# Shaping a nanobody against a HicB-like antitoxin domain

Target sequence: MRFTVVLEKDEDNIYVATVPALPGCISDGRTVEEAMSNIKEAIQGYIDDMKSDGEPIPHDIDIIGNVELNA

Starting nanobody: QVQLQESGGGLVQAGGSLRLSCAVSGITVSEAYMYWYRQAPGKQRELVAIITRYGHKRYADSAKGRFTISRDNTKNTVYLQMDNLKPEDTAVYYCNALDKGAHYWGQGTQVTVSS

Predicted complex (target, then binder):
Amino acid sequence: MRFTVVLEKDEDNIYVATVPALPGCISDGRTVEEAMSNIKEAIQGYIDDMKSDGEPIPHDIDIIGNVELNA
Amino acid sequence: QVQLQESGGGLVQAGGSLRLSCAVSGITVSEAYMYWYRQAPGKQRELVAIITRYGHKRYADSAKGRFTISRDNTKNTVYLQMDNLKPEDTAVYYCNALDKGAHYWGQGTQVTVSS
Repeated sequence: MRFTVVLEKDEDNIYVATVPALPGCISDGRTVEEAMSNIKEAIQGYIDDMKSDGEPIPHDIDIIGNVELNA
Repeated sequence: QVQLQESGGGLVQAGGSLRLSCAVSGITVSEAYMYWYRQAPGKQRELVAIITRYGHKRYADSAKGRFTISRDNTKNTVYLQMDNLKPEDTAVYYCNALDKGAHYWGQGTQVTVSS
């Protein structure tokens, strides 16, 4: 099972990880490795909670694209 | 033993304010991911707000600009300040902690907003 993770670094050099397919699934870390490890834990907890409630597991996003503009 | 105890719910007129508290024992709130969820009758539980271990805050679209999550590390307590309340905010509000891969839930506190 796969979920796409989006990482953003804030002005304090903290990485914040979110999961587009799982609203409210978030983690942070001082490194990419820490944030990714923490989001994996958060995803597992999120999915376990959904299963216990009998909810279907959301499908991950299909495509990520990048668009470059000349500014 | 981990316990989360919500308080501060009640009946309030539309446009009013409430402050929810979540007193936590058995884990340290600054080392956990702390959540507020809500569930109205017949509806799925929905995320309201998050505060991460390093203090980042995120809100559901329905809560942005009206609700504020915060924590007091010396009291090991998480808060949800709810302003400009609307009838659609009526729900049971739950505190939730993610700590070391485990989720812990409070019993919930009822918030009822009358028009």

The target is a HicB-like antitoxin domain-containing protein from Ferroplasma sp. Type II. The site combines strand residues, including Asp10, Ile14, Val16 and Ile26 to Gly29, with a largely acidic helical surface bearing Glu34, Asn38, Glu41 and Asp49. Gly24 and Arg30 lie in adjoining loops.

Residues are numbered sequentially along each chain, with no antibody scheme, and every mutation is in the nanobody. All structures and outcomes here are computed; none is measured.

## Round 1: Arg53Lys

Arg53Lys, in CDR2, raises predicted affinity. The starting nanobody has no reliable placement on the target, whereas Lys53 now hydrogen-bonds to the target's Asn38 and forms a salt bridge with Glu41. A positive charge suits this acidic helix, but arginine has one too, so charge alone cannot explain the gain. The lysine is carried forward.

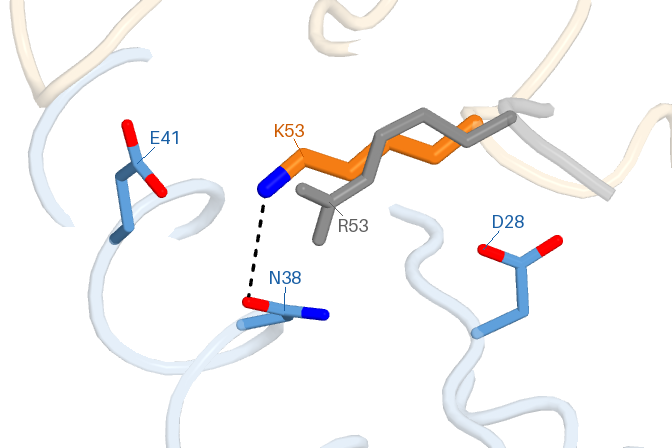
Arg53Lys near Asp28, Asn38 and Glu41, with the old side chain gray, the new one orange and target residues blue. The close-ups each come from a single predicted structure, whose polar contacts are dashed; the text counts only contacts that most of the models share.

## Round 2: Tyr33Gln

Tyr33Gln, in CDR1, brings a large predicted gain. Tyrosine only rested against the target's Ser27; glutamine keeps that contact and hydrogen-bonds to Ser27 and the backbone of Ile26. A flexible amide seems well matched to this strand's polar groups.

The nanobody's Lys53 also gains a backbone hydrogen bond to Asp28 and a salt bridge with Glu34, and its Gln44 meets the target's Asp53. Binder Ile50 loses Gly24, and Lys100 its backbone bond to Glu41. Gln33 stays.

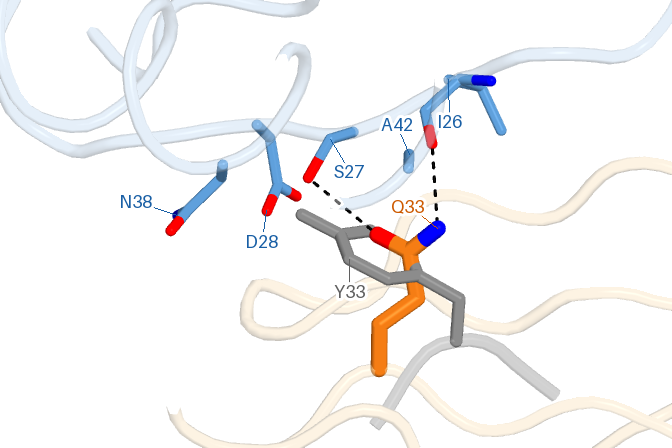
Tyr33Gln with target Ile26, Ser27, Asp28, Asn38 and Ala42.

## Round 3: His56Lys

With His56Lys, in CDR2, predicted affinity falls. Histidine hydrogen-bonds to the target's Asp10 and Asp28 while lying against Ile14 and Val16. Lysine forms salt bridges with Asp10 and Asp12 but gives up Asp28 and Ile14, and the nanobody's Gln44 loses Asp53. Complementary charge apparently cannot replace the ring's fit, so His56 remains.

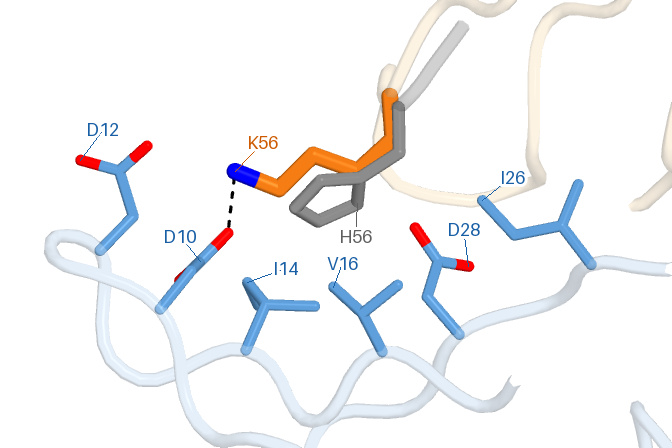
His56Lys with target Asp10, Asp12, Ile14, Val16 and Asp28.

## Round 4: Thr52Ile

Thr52Ile, in CDR2, is predicted to be severely damaging. Threonine nestles against the target's Ile26, Ser27 and Asp28 and hydrogen-bonds to Asp28. With isoleucine, the complex has no dependable pose. Losing the hydroxyl, adding bulk, or both could be responsible. Thr52 is retained.

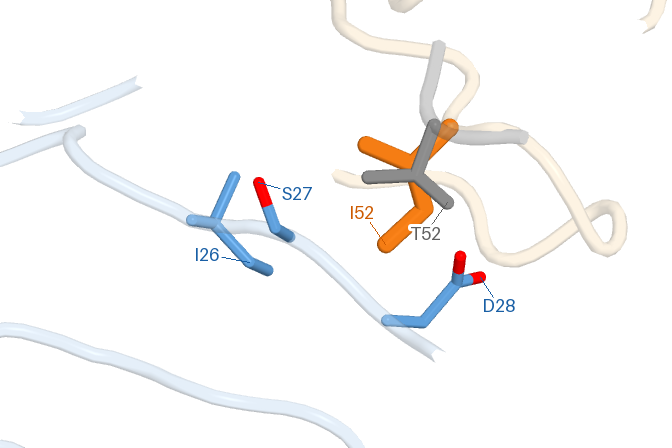
Thr52Ile with target Ile26, Ser27 and Asp28.

## Round 5: Tyr54His

Tyr54His, in CDR2, comes out far behind in the prediction. Tyrosine spreads over the target's Ile14, Asp28, Gly29, Arg30 and Glu34, hydrogen-bonding to Arg30 and Glu34 and, through its backbone, to Asp28. Histidine preserves much of this but loses the Arg30 bond and the packing against Glu34.

Elsewhere, binder Lys53 trades Glu34 for Asn38, and Gly101 loses its backbone bond to Glu41. The smaller ring probably spans the patch less well, and tyrosine stays.

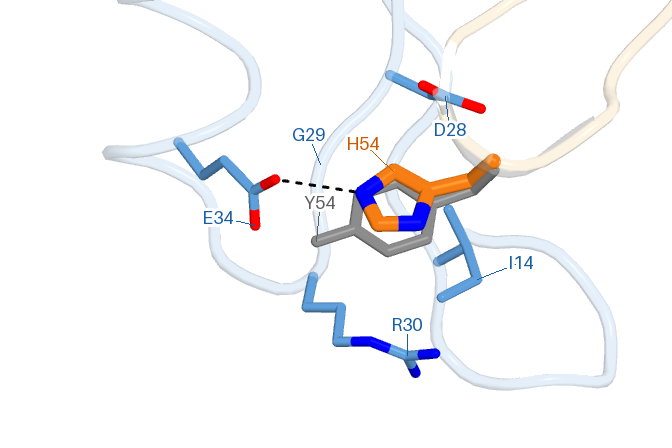
Tyr54His with target Ile14, Asp28, Gly29, Arg30 and Glu34.

## Round 6: Gln33Asn + Ile50Phe + Tyr54Ile

Gln33Asn + Ile50Phe + Tyr54Ile produces a large predicted loss. The shorter Asn33 bonds to the target's Ser27 but misses the Ile26 backbone. Phe50, in CDR2, contacts Ile26 as isoleucine did, while Ile54 touches only Arg30.

The nanobody shifts: its Tyr35 and Tyr37 find the backbone at Ile26 and Gly24, while its Gln44 and Arg45 lose Asp53 and Asp49. The blame cannot be apportioned from this variant, and none of the mutations is kept.

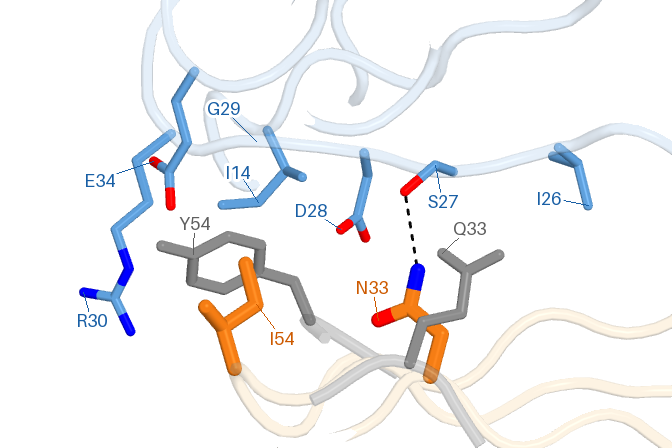
Tyr54Ile and Gln33Asn with target Ile14, Ile26, Ser27, Asp28, Arg30 and Glu34.

## Round 7: His56Ala

For His56Ala, the predicted effect is negative. Alanine reaches only the target's Val16, abandoning Ile14 and the bonds to Asp10 and Asp28. Binder Gln44 also loses its bond to the Asp53 backbone. Taken with the lysine result, this suggests that histidine earns its place by combining packing with hydrogen bonding.

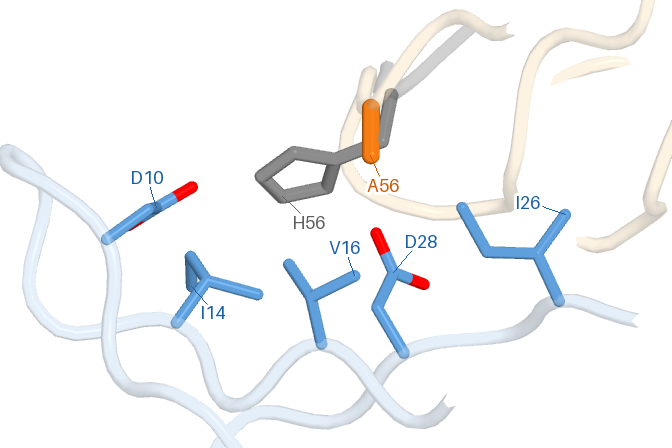
His56Ala with target Asp10, Ile14, Val16 and Asp28.

## Round 8: Leu98Asn

Leu98Asn, in CDR3, is predicted to be tolerated, with essentially no change. Leucine leans on the target's Glu41, whereas asparagine hydrogen-bonds to that residue's backbone. The exchange looks about even, and the best design so far keeps leucine.

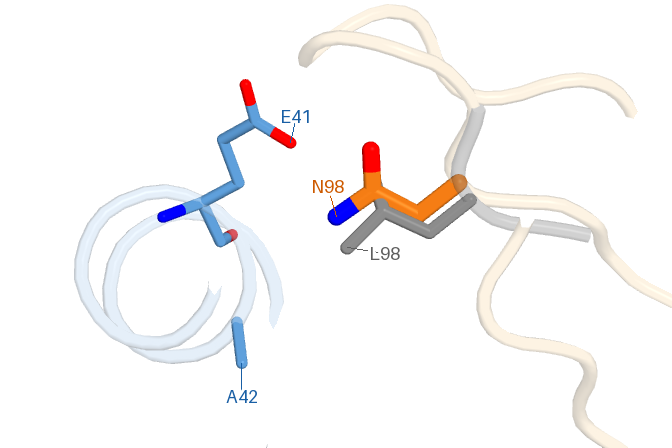
Leu98Asn with target Glu41 and Ala42.

## Round 9: Tyr54Glu

Predicted affinity falls sharply with Tyr54Glu. Glutamate retains much of tyrosine's packing and forms a salt bridge with the target's Arg30, but it puts a negative charge beside Glu34. Binder Lys53 moves to Asn38, losing Glu34 and its backbone bond to Asp28. Repulsion may add to the cost of removing the ring. The mutation is dropped.

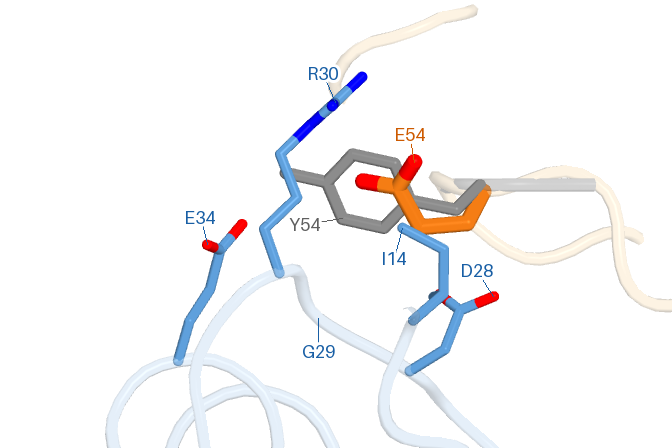
Tyr54Glu with target Ile14, Asp28, Gly29, Arg30 and Glu34.

## Round 10: Leu98Trp

Leu98Trp comes out behind in the prediction. Tryptophan lies against the target's Glu41 as leucine did, but nearby binder Gly101 loses its backbone bond to that residue. Since the smaller asparagine is tolerated, bulk disturbing CDR3 is a plausible cause. Leu98 remains.

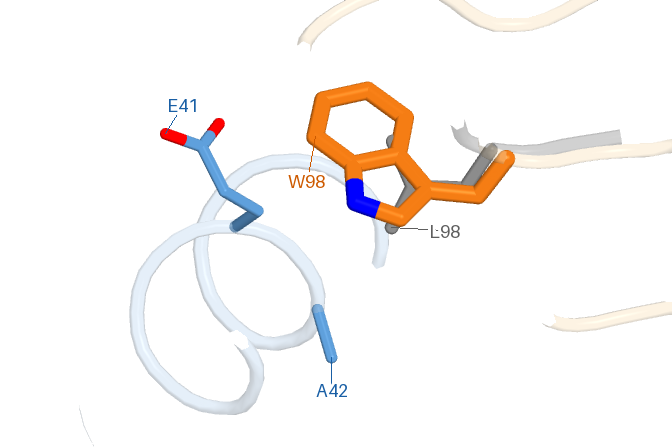
Leu98Trp with target Glu41 and Ala42.

## Round 11: His103Gln

His103Gln, in CDR3, is predicted to be advantageous. Histidine sits against the target's helical Gly45, which glutamine only grazes. No new interaction appears, so the contacts leave this gain unexplained. Gln103 joins the best design so far.

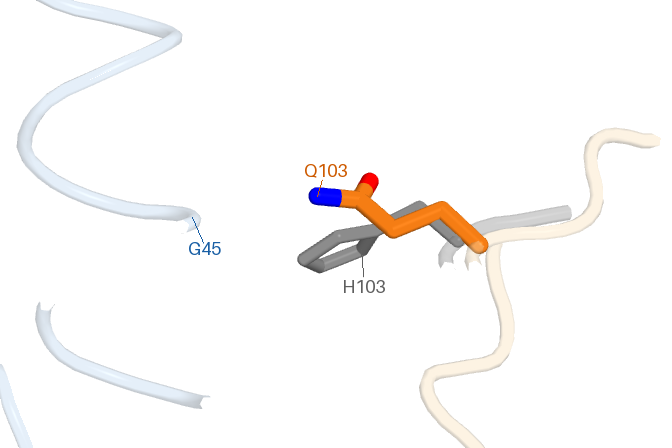
His103Gln with target Gly45.

## Round 12: Tyr54Ile

On its own, Tyr54Ile gives a large predicted loss. Isoleucine still covers the target's Ile14, Asp28 and Gly29, but loses Arg30, Glu34 and the backbone bond to Asp28. Its CDR2 neighbours loosen too: Ile50 leaves Ile26, Thr52 leaves Ser27 and His56 leaves Ile14. Tyrosine seems to seat the whole loop, and it is retained.

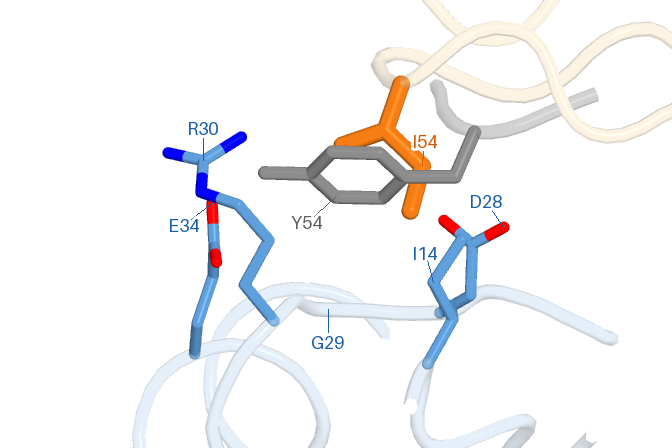
Tyr54Ile with target Ile14, Asp28, Gly29, Arg30 and Glu34.

## Round 13: Thr52Tyr + Tyr54Arg + His56Ile

Thr52Tyr + Tyr54Arg + His56Ile has a strongly negative predicted effect. The original side chains surround the target's Asp28, each residue hydrogen-bonding to it, and without them the nanobody cannot be placed with confidence. No individual substitution can be singled out, and all are discarded.

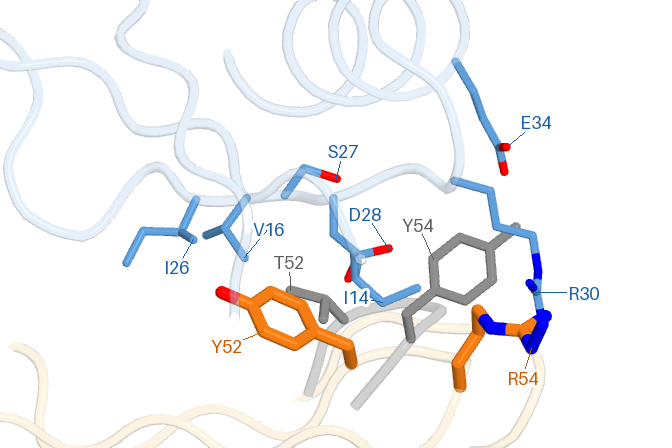
Tyr54Arg and Thr52Tyr with target Ile14, Ile26, Ser27, Asp28, Arg30 and Glu34.

## Round 14: Gln33Leu

Gln33Leu lowers predicted affinity steeply. Leucine cannot reproduce glutamine's hydrogen bonds to the target's Ser27 and Ile26 backbone, and contacts Ala42 instead. Binder Lys53 again swaps Glu34 for Asn38. As leucine is roughly glutamine's size, the amide is probably what matters. Gln33 stays.

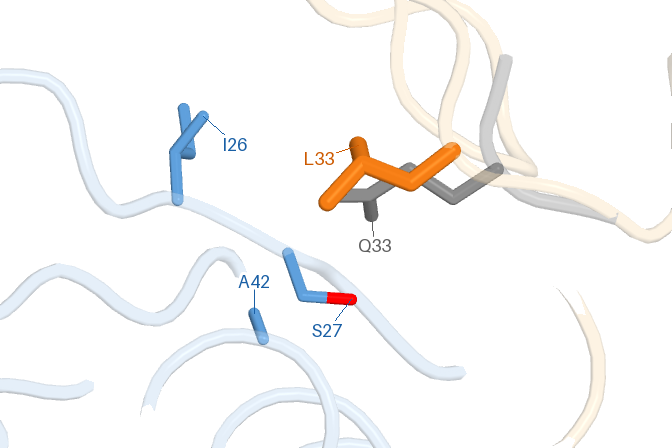
Gln33Leu with target Ile26, Ser27 and Ala42.

## Round 15: Lys100Asp

Lys100Asp, in CDR3, leaves predicted affinity about level. Lysine only brushes the target's Glu41, and aspartate brings a like charge near it without evident penalty. The position is probably too peripheral for charge to count much. The best design so far is unchanged.

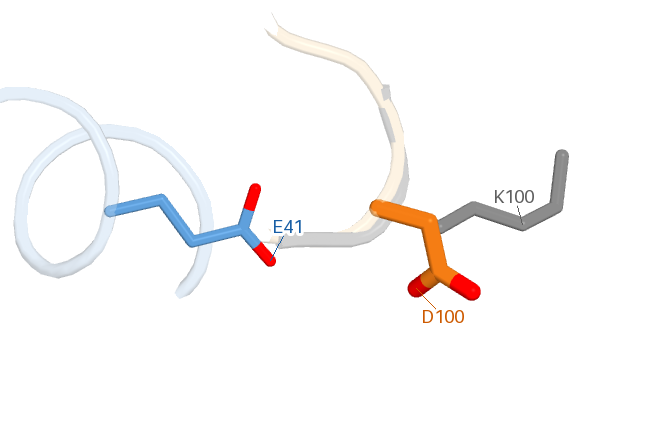
Lys100Asp with target Glu41.

## Round 16: Lys53Leu

Lys53Leu is predicted to be damaging. The salt bridge with the target's Glu34 and the backbone bond to Asp28 disappear, leaving only glancing contact with Asp28 and Asn38. A hydrocarbon side chain seems to offer this polar surface little, so lysine remains.

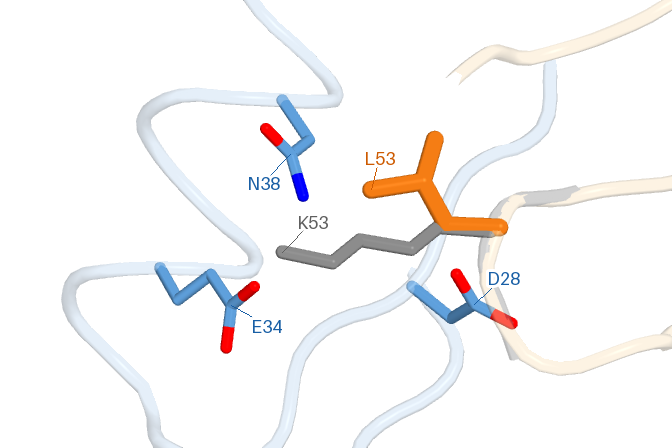
Lys53Leu with target Asp28, Glu34 and Asn38.

## Round 17: Arg58Trp + Asp99His + Lys100Asp

Arg58Trp + Asp99His + Lys100Asp comes out ahead in the prediction. In CDR2, Arg58 lay against the target's Ile26, whereas Trp58 settles on Gly24, where the absence of a side chain may make room for a flat ring. In CDR3, position 99 has no persistent target contact before or after, and position 100 still only skims Glu41.

Lys100Asp was neutral alone, which hints at the other mutations, but neither is tested separately. The whole set is kept.

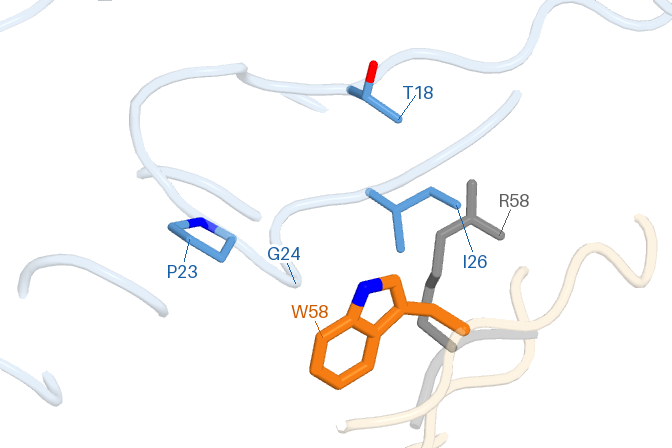
Arg58Trp with target Thr18, Pro23, Gly24 and Ile26.

## What this target wants from a binder

The best design overall carries Tyr33Gln + Arg53Lys + Arg58Trp + Asp99His + Lys100Asp + His103Gln. It is far ahead of the start in the prediction, with a confidently modelled interface.

Final nanobody: QVQLQESGGGLVQAGGSLRLSCAVSGITVSEAQMYWYRQAPGKQRELVAIITKYGHKWYADSAKGRFTISRDNTKNTVYLQMDNLKPEDTAVYYCNALHDGAQYWGQGTQVTVSS

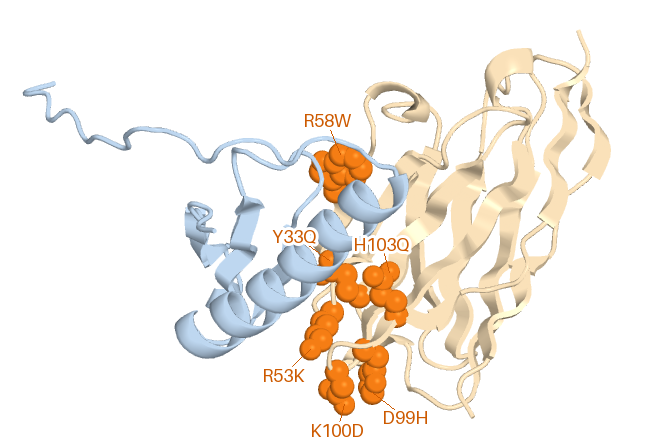
The final complex, with the target pale blue, the nanobody pale orange and side chains that differ from the start as orange spheres.

The predictions favor a binder that combines close packing with hydrogen bonds along the target's Ile26 to Gly29 strand. Position 33 does best with glutamine, whose amide reaches Ser27 and the Ile26 backbone. CDR2 supplies a small hydroxyl-bearing Thr52 at Asp28, a broad Tyr54 stretching from Ile14 to Glu34, and a polar His56 ring between Asp10 and Asp28. Lysine is preferred at 53, although only its backbone bond to Asp28 persists in the final model.

Around this core, binder Ile50 and Trp58 cover the target's Gly24, and framework Tyr37 and Gln44 bond to Asp49 and the Asp53 backbone. In CDR3, Leu98 and the Gly101 backbone engage Glu41. This loop appears more forgiving, accepting asparagine at 98 and either charge at 100, and preferring glutamine to histidine at 103.

The predictions argue against hydrophobic replacements at 33, 52 and 53, a bulky ring at 98, and giving up Tyr54 or His56, even where the replacement gains a salt bridge.